The target was the large ribosomal subunit protein bL9 from Candidatus Moranbacteria, possibly a single domain of it: MKIILLQNINSLGKAGDVKDVSEGYARNFLLPKKLAAVATEEAIRETEAKKSAEKAIENTQLEKLRQLAKKLKDHKIILKSRAKGKKLFGSITVKNIIAEMEKADLAVSEKSIIIKEAIKKTGEYEIKIVLAPGIETKIKLEVTGE

The starting binder was an antibody Fv with heavy and light chains: VH: QVQLQESGPGLVKPSETLSLTCTVSGGKVIGFGILLGWIRQPPGKGLEWIGSIDDDDNPNYNPSLKSRVTISVDTSKNQFSLKMNSMTAADTAVYYCARLRITLFINGRIRSEISRAYWGQGTLVTVSS VL: QSALTQPPSVSGAPGQRVAISCTGSSANDFGRNAVHWYQQLPRTAPKLLIYGEGKRPSGVPDRFSGSQSGTSASLVITGLQPEDEADYFCQSFLGLLGELVFGTGTKVTVL

The predicted pose of the binder on its target:
Amino acid sequence: MKIILLQNINSLGKAGDVKDVSEGYARNFLLPKKLAAVATEEAIRETEAKKSAEKAIENTQLEKLRQLAKKLKDHKIILKSRAKGKKLFGSITVKNIIAEMEKADLAVSEKSIIIKEAIKKTGEYEIKIVLAPGIETKIKLEVTGE
Amino acid sequence: QVQLQESGPGLVKPSETLSLTCTVSGGKVIGFGILLGWIRQPPGKGLEWIGSIDDDDNPNYNPSLKSRVTISVDTSKNQFSLKMNSMTAADTAVYYCARLRITLFINGRIRSEISRAYWGQGTLVTVSS
Amino acid sequence: QSALTQPPSVSGAPGQRVAISCTGSSANDFGRNAVHWYQQLPRTAPKLLIYGEGKRPSGVPDRFSGSQSGTSASLVITGLQPEDEADYFCQSFLGLLGELVFGTGTKVTVL
């Protein structure tokens, strides 16, 4: 008996999945508890069409991220911060980097910027940007005293 | 700073076509991650999305309006436009243009958010004989 | 899908805390799609107030905060000020079609 899950069930699948289960399991447990609905031919086709369309949208977004990674590659930003000699008064934050990238019309999420060690000195840095699994790049950051 | 200004007729006769233009200044009309939208608000009521067009020239329209709406971009004039056919009294509203910056990020899967939004002042369009 | 559901109005005295709910249907997934909040003062365009997972654009006071989970989201205003009297709209995307959907709107009255 084919059913469509109405919610996530760890042992079975996720909401929206079409599963083939025993008739007893469906009729005595899943359907009465509203954990699933009967998967008619039309419901199955609609669910599959919806999943395919979502995948196409996701692929379009992945292509935009690849284009952004290409634009970002080796892009240089310059941050000026208060310093005494080479030592900054505070560290450079992800928000500081984002603000400078916005000025260049380059928008990325804070979660995409990887800073492993605090930037507390003037100098040149490479900043890793992870836009998606398998879509990564690096920008160049120059920190100067002001 | 990016600014938007709607222009077009304030009065439209029933069955006629509305044409509105949004002029963008202080920045390019389109670029990576930019979504250009038209939103309307009937007097005393909520906001209704009419449609939008992305940086790859792909439009997306409100299904209830799709048959009579066209959104287009003119990069040479730094403008984008709304054309809405077959106007009725129910289409009387303030019409807003918007330039939205979409930021993509990862949180388990690819997600999107509007990280910055610029709206025009709005223009009242009245549909009356 | 229809508009996101908001209470028609909320009120509070100056300095108090008010909260505005935003509820989608089962077709909405606020764990996946960001919820945005807009403030609309009388006779003005909406202004982006909250985006992403509770972020504020530059110039928005920190007394505005947002949260979202599942099909529910909330805007909280602490230390309510007279100038906060406005209409507030939530907004999200419908997943597959990428449609923008707005909430029904909430009028905040400062007593």

The target site comprised a helical stretch from Ile57 to Lys71, a largely looped segment from Glu102 to Lys111, and Leu131 to Pro133. Antibody residues are numbered sequentially along each chain. All structures and outcomes here were predicted, and none was checked by experiment. Each variant was compared with the incumbent, the best design so far.

## Heavy Arg101Glu

Heavy Arg101Glu, a charge reversal in CDR-H3, was disfavored by the calculation. Neither the starting design nor the variant could be placed reliably on the target, so contacts offered no explanation.

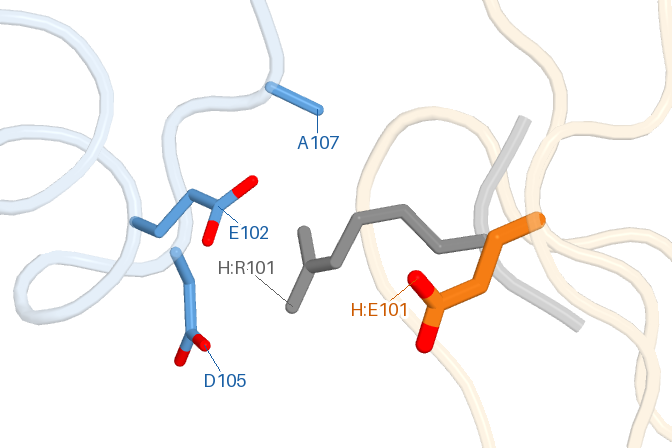
Heavy Arg101Glu near target Glu102, Asp105 and Ala107, with the old side chain gray, the new one orange and target residues blue. The close-ups each come from a single predicted structure, whose polar contacts are dashed; the text follows the consensus of the predictions, so the two can differ.

## Light Glu53Asp

Light Glu53Asp, in CDR-L2, left the predicted binding about the same. The side chain was shorter but still acidic, and the binding orientation remained uncertain. The starting design stayed the incumbent.

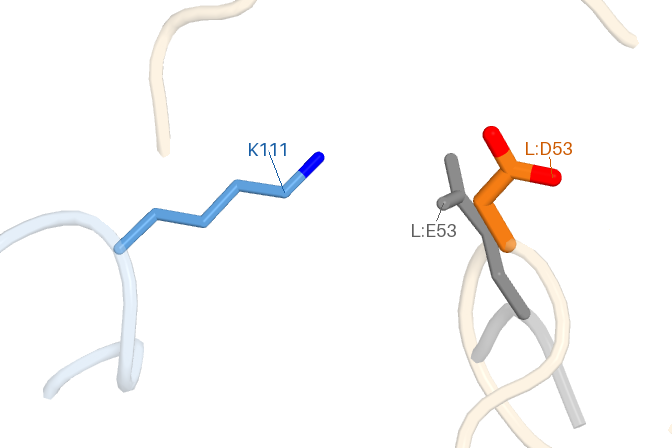
Light Glu53Asp with target Lys111.

## Heavy Gly31Ser

With Gly31Ser in heavy CDR-H1, the antibody was more likely to bind, by the model. A defined complex emerged, in which the serine hydrogen-bonded to target Asp105. A hydroxyl is a natural donor to a carboxylate, though replacing glycine may also have steadied the loop. This variant became the incumbent.

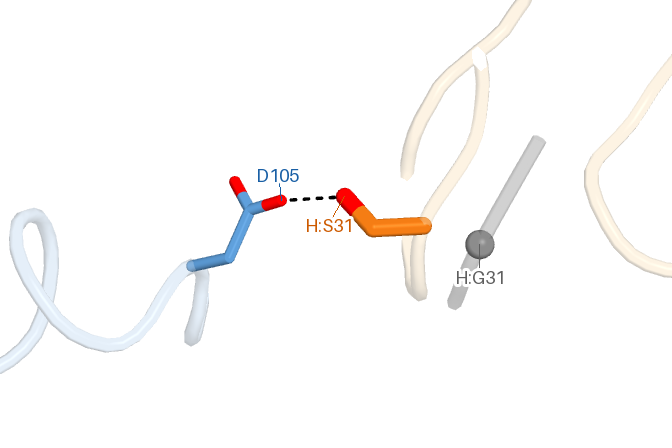
Heavy Gly31Ser with target Asp105.

## Heavy Thr103Ile

The heavy Thr103Ile variant, altered in CDR-H3, was predicted to bind more tightly. Threonine had rested against target Val108 and Ser109; isoleucine kept both and also reached Ala107. A longer, nonpolar branch probably covered this small aliphatic patch better. The substitution was carried forward.

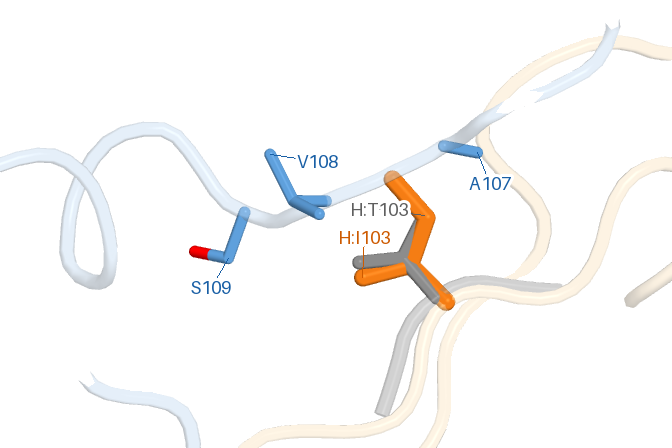
Heavy Thr103Ile beside target Ala107, Val108 and Ser109.

## Heavy Leu104Tyr

The calculation was indifferent to heavy Leu104Tyr in CDR-H3. Leucine had lain against target Gln61, Lys64 and Leu65, whereas tyrosine met only the last two. The helix face apparently accommodated a ring without rewarding it, and leucine was retained.

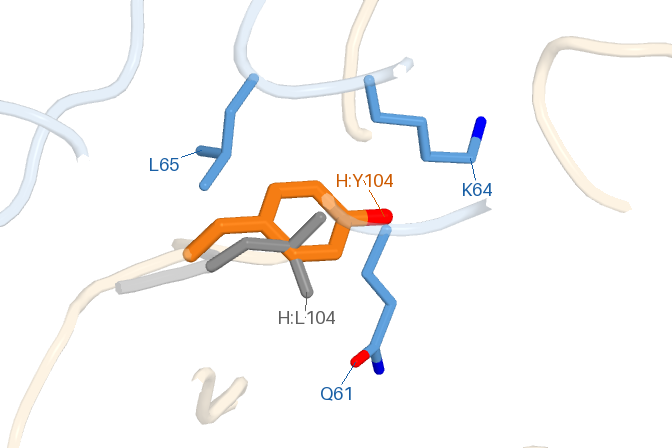
Heavy Leu104Tyr beside target Gln61, Lys64 and Leu65.

## Heavy Phe32Glu

Heavy Phe32Glu, in CDR-H1, was predicted to weaken binding. The phenyl ring had covered target Gln67, Leu68 and Lys71. Glutamate exchanged that packing for a salt bridge to Lys71, while heavy Ile106 gained contact with target Pro133. An ion pair, which must compete with water, probably could not repay the loss of nonpolar burial. Phenylalanine stayed.

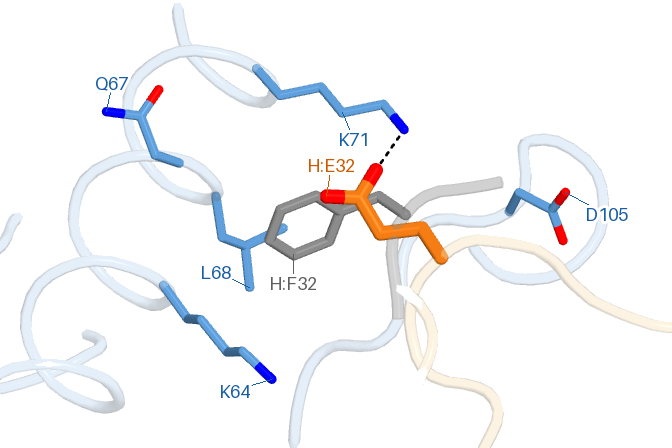
Heavy Phe32Glu with target Lys64, Gln67, Leu68, Lys71 and Asp105.

## Heavy Asp55Gln

Heavy Asp55Gln, in CDR-H2, made little difference to predicted binding. Aspartate had formed a salt bridge with target Lys64, and glutamine found no lasting partner. Elsewhere, heavy Ile106 met target Pro133 and heavy Ser31 lost its packing against target Asp105. The bridge seemed dispensable, but the incumbent stood.

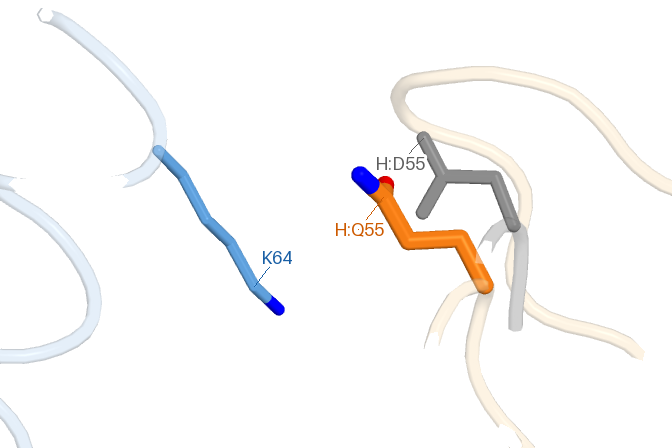
Heavy Asp55Gln with target Lys64.

## Heavy Ser31Asn

The model rated heavy Ser31Asn level with the incumbent. Serine, in the incumbent's model, rested against target Asp105; asparagine did so too and donated a hydrogen bond. Either small polar residue appeared adequate, and serine was kept.

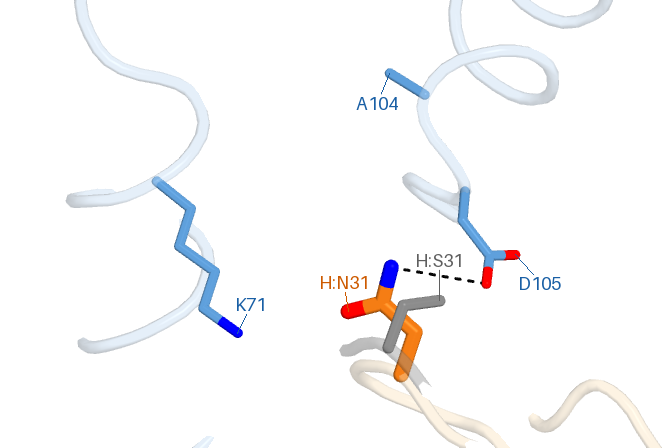
Heavy Ser31Asn with target Lys71, Ala104 and Asp105.

## Heavy Arg101Glu revisited

Made on the current incumbent, heavy Arg101Glu left the antibody far less likely to bind, by the model. Arginine had lain against target Asp105 and Ala107, forming a salt bridge with the aspartate. With glutamate, no reliable complex remained. Repulsion from the acidic target segment was a plausible cause, and the variant was discarded.

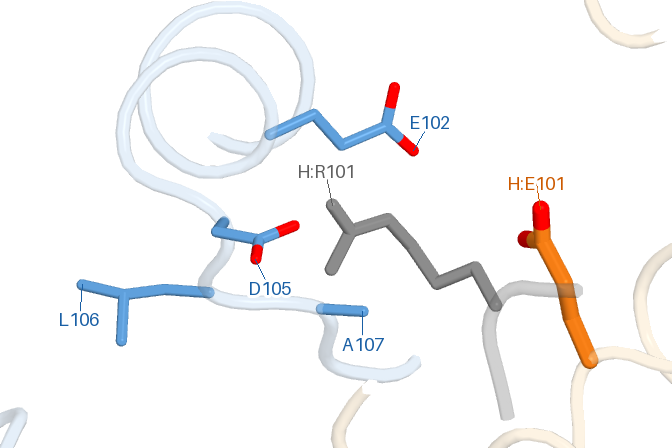
Heavy Arg101Glu near target Glu102, Asp105, Leu106 and Ala107.

## Heavy Asp54Glu, Ile103Met and Ile110Thr

Together, heavy Asp54Glu, Ile103Met and Ile110Thr were disfavored by the calculation. In CDR-H2, Glu54 bridged to target Lys64, which Asp54 had only grazed, but heavy Asp55 lost its own bridge to that lysine. In CDR-H3, Met103 preserved isoleucine's contacts. Ile110 had packed against target Glu58, Gln61 and Leu62, whereas threonine merely brushed Glu58. That loss was a plausible cause, though it was not isolated. None of the three was kept.

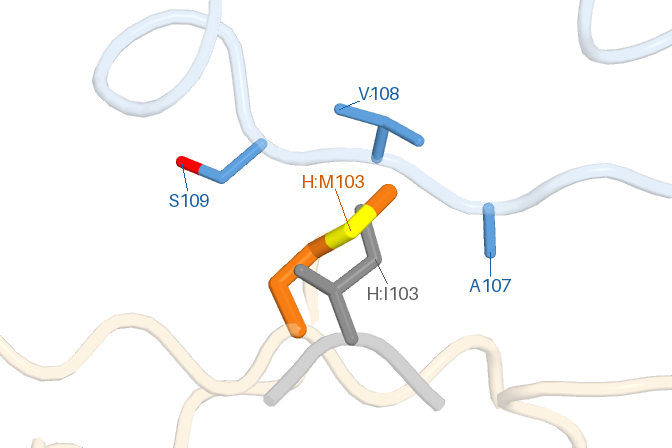
Heavy Ile103Met beside target Ala107, Val108 and Ser109.

## Light Leu96Ser

The calculation favored light Leu96Ser in CDR-L3. Leucine had touched target Ile57, while serine made no persistent contact. Light Arg32 now lay against Ile57, heavy Ile106 reached target Pro133, and heavy Ile110 lost target Glu58. Removing bulk may have let the loops settle differently, although the contacts gave no clear reason for the gain. The variant became the incumbent.

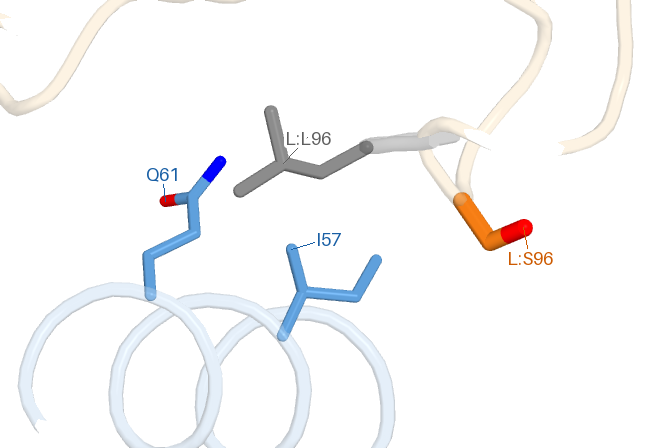
Light Leu96Ser with target Ile57 and Gln61.

## Heavy Ile103Val, light Ser26Glu and Arg32Tyr

A variant combining heavy Ile103Val with light Ser26Glu and Arg32Tyr, both in CDR-L1, was predicted to bind more weakly. Valine, like the original threonine, met target Val108 and Ser109 but missed Ala107. Tyrosine replaced arginine's packing on target Ile57 with glancing contacts to Glu54, Ile57 and Gln61. Light position 26 engaged the target in neither form. Either loss of packing could have mattered, and the incumbent stood.

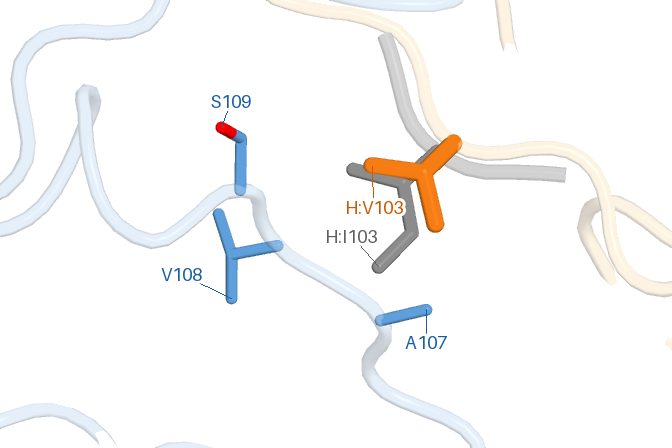
Heavy Ile103Val beside target Ala107, Val108 and Ser109.

## Heavy Asp57Leu, Phe105Val and Ile106Val

Heavy Asp57Leu, Phe105Val and Ile106Val jointly tightened the predicted binding. In CDR-H3, Val105 kept phenylalanine's contact with target Ser109 and added Lys111. Val106 kept target Ala132, gave up Pro133 and formed a backbone hydrogen bond to Lys111. Heavy Arg101 gained a salt bridge to target Glu102, against which heavy Arg116 now packed. Heavy position 57, in CDR-H2, had no stable contact before or after. Smaller side chains may have let CDR-H3 sit closer, but no substitution could be credited alone. All three were carried forward.

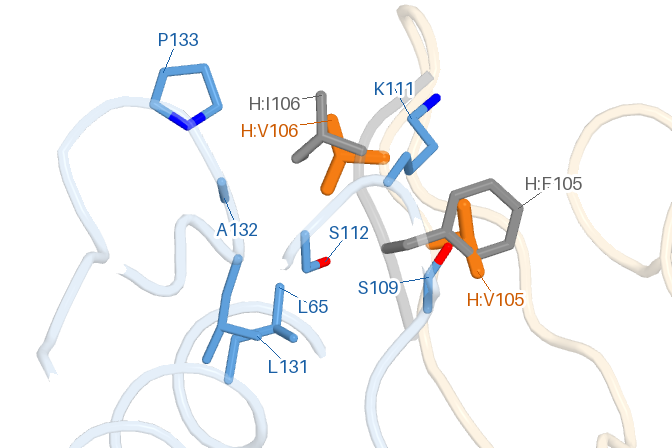
Heavy Ile106Val and Phe105Val with target Leu65, Ser109, Lys111, Ser112, Leu131, Ala132 and Pro133.

## Heavy Ser31Ala and Arg101Thr, light Ala34Phe

Heavy Ser31Ala and Arg101Thr with light Ala34Phe were about as likely to bind as the incumbent, by the model. Alanine replaced serine's hydrogen bond to target Asp105 with simple packing. Threonine lost arginine's bridges to target Glu102 and Asp105 and only skimmed Ala107. Light position 34, in CDR-L1, stayed out of steady contact. Heavy Ile103 gained target Val108, and heavy Val105 lost target Ser109.

The contacts did not explain this tolerance. Unless the other substitutions compensated, it suggested that avoiding negative charge at heavy position 101 mattered more than keeping arginine. The variant was not adopted.

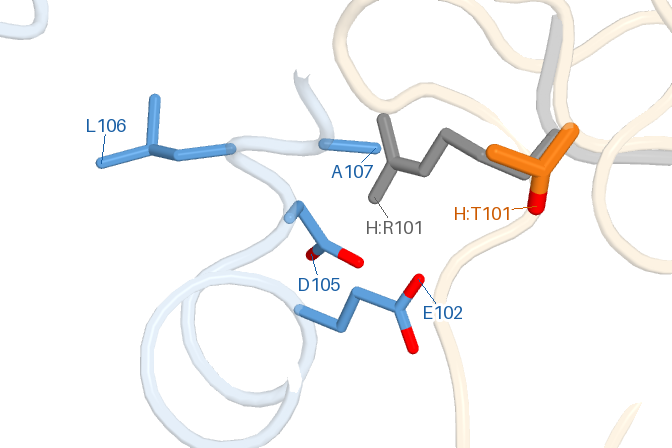
Heavy Arg101Thr near target Glu102, Asp105, Leu106 and Ala107.

## Heavy Leu104Ile

Heavy Leu104Ile was neither favored nor disfavored by the calculation. Isoleucine added target Lys64 to leucine's contacts with Gln61 and Leu65. Heavy Ile110 and light Arg32 engaged target Glu58, the latter through a salt bridge, and heavy Ser112 hydrogen-bonded to target Gln61. The extra contacts brought no predicted advantage, so leucine stayed.

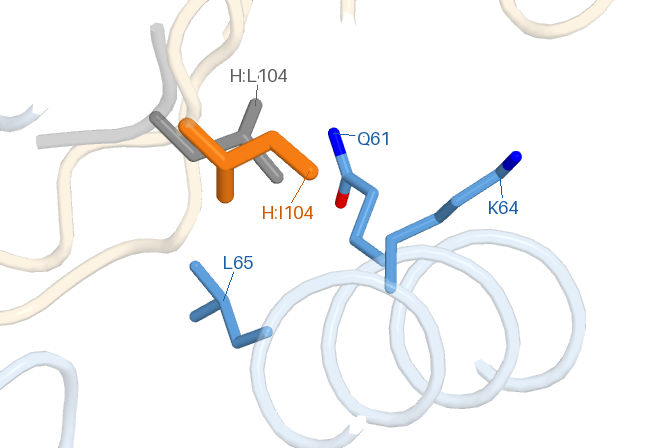
Heavy Leu104Ile beside target Gln61, Lys64 and Leu65.

## Heavy Arg116Tyr

Predicted binding was essentially unchanged by heavy Arg116Tyr in CDR-H3. Arginine had both packed and paired with target Glu102; tyrosine kept only the packing. The charge seemed nonessential, perhaps because heavy Arg101 could pair with the same glutamate. The incumbent was retained.

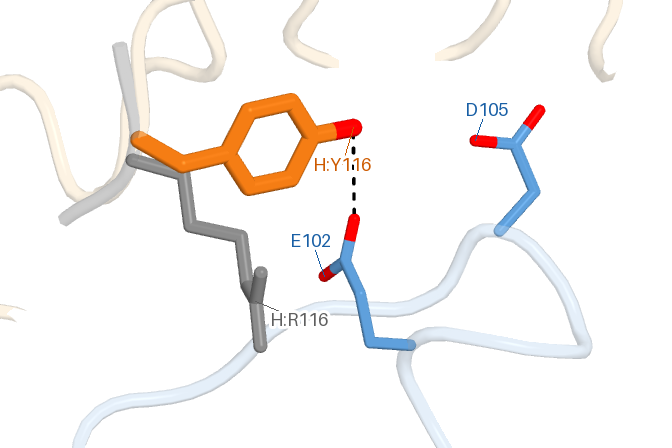
Heavy Arg116Tyr with target Glu102 and Asp105.

## What the predictions favored

The best design carried heavy Gly31Ser, Thr103Ile, Asp57Leu, Phe105Val and Ile106Val, with light Leu96Ser. By the model, it was far more likely to bind than the starting design, and its interface was confidently placed.

Its sequence was: VH: QVQLQESGPGLVKPSETLSLTCTVSGGKVISFGILLGWIRQPPGKGLEWIGSIDDDLNPNYNPSLKSRVTISVDTSKNQFSLKMNSMTAADTAVYYCARLRIILVVNGRIRSEISRAYWGQGTLVTVSS VL: QSALTQPPSVSGAPGQRVAISCTGSSANDFGRNAVHWYQQLPRTAPKLLIYGEGKRPSGVPDRFSGSQSGTSASLVITGLQPEDEADYFCQSFLGSLGELVFGTGTKVTVL

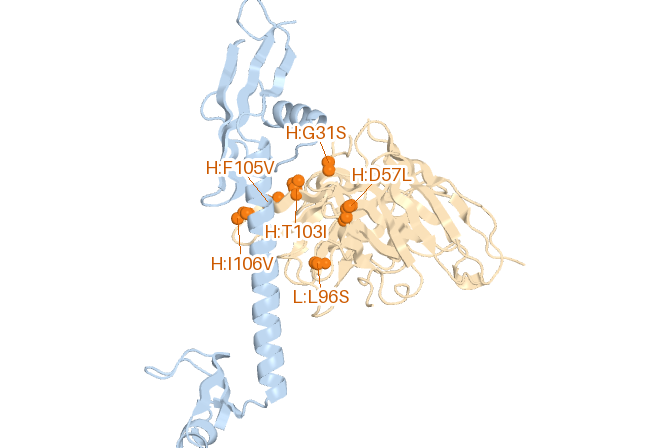
The final complex, with the target pale blue, the binder pale orange and side chains that differ from the start as orange spheres.

The heavy chain carried the modelled interface. Along the target helix, the predictions favored nonpolar cover: heavy Phe32 over Leu68, leucine, isoleucine or tyrosine at heavy 104 against Leu65, and probably heavy Ile110 against Leu62. On the target's Ala107 to Lys111 segment, they favored a hydrophobic side chain at heavy 103 long enough to reach Ala107 and, as part of a combined change, valines at heavy 105 and 106. Serine was preferred to leucine at light 96.

Target Glu102 and Asp105 suited donors and cations: serine or asparagine at heavy 31, and heavy Arg99, Arg101 and Arg116. Heavy Asp55 and Asp56 paired with target Lys64. Several of these polar contacts could be lost at little predicted cost. The clearest things to avoid were an acid at heavy 101, facing the target's carboxylates, and trading the ring at heavy 32 for a salt bridge.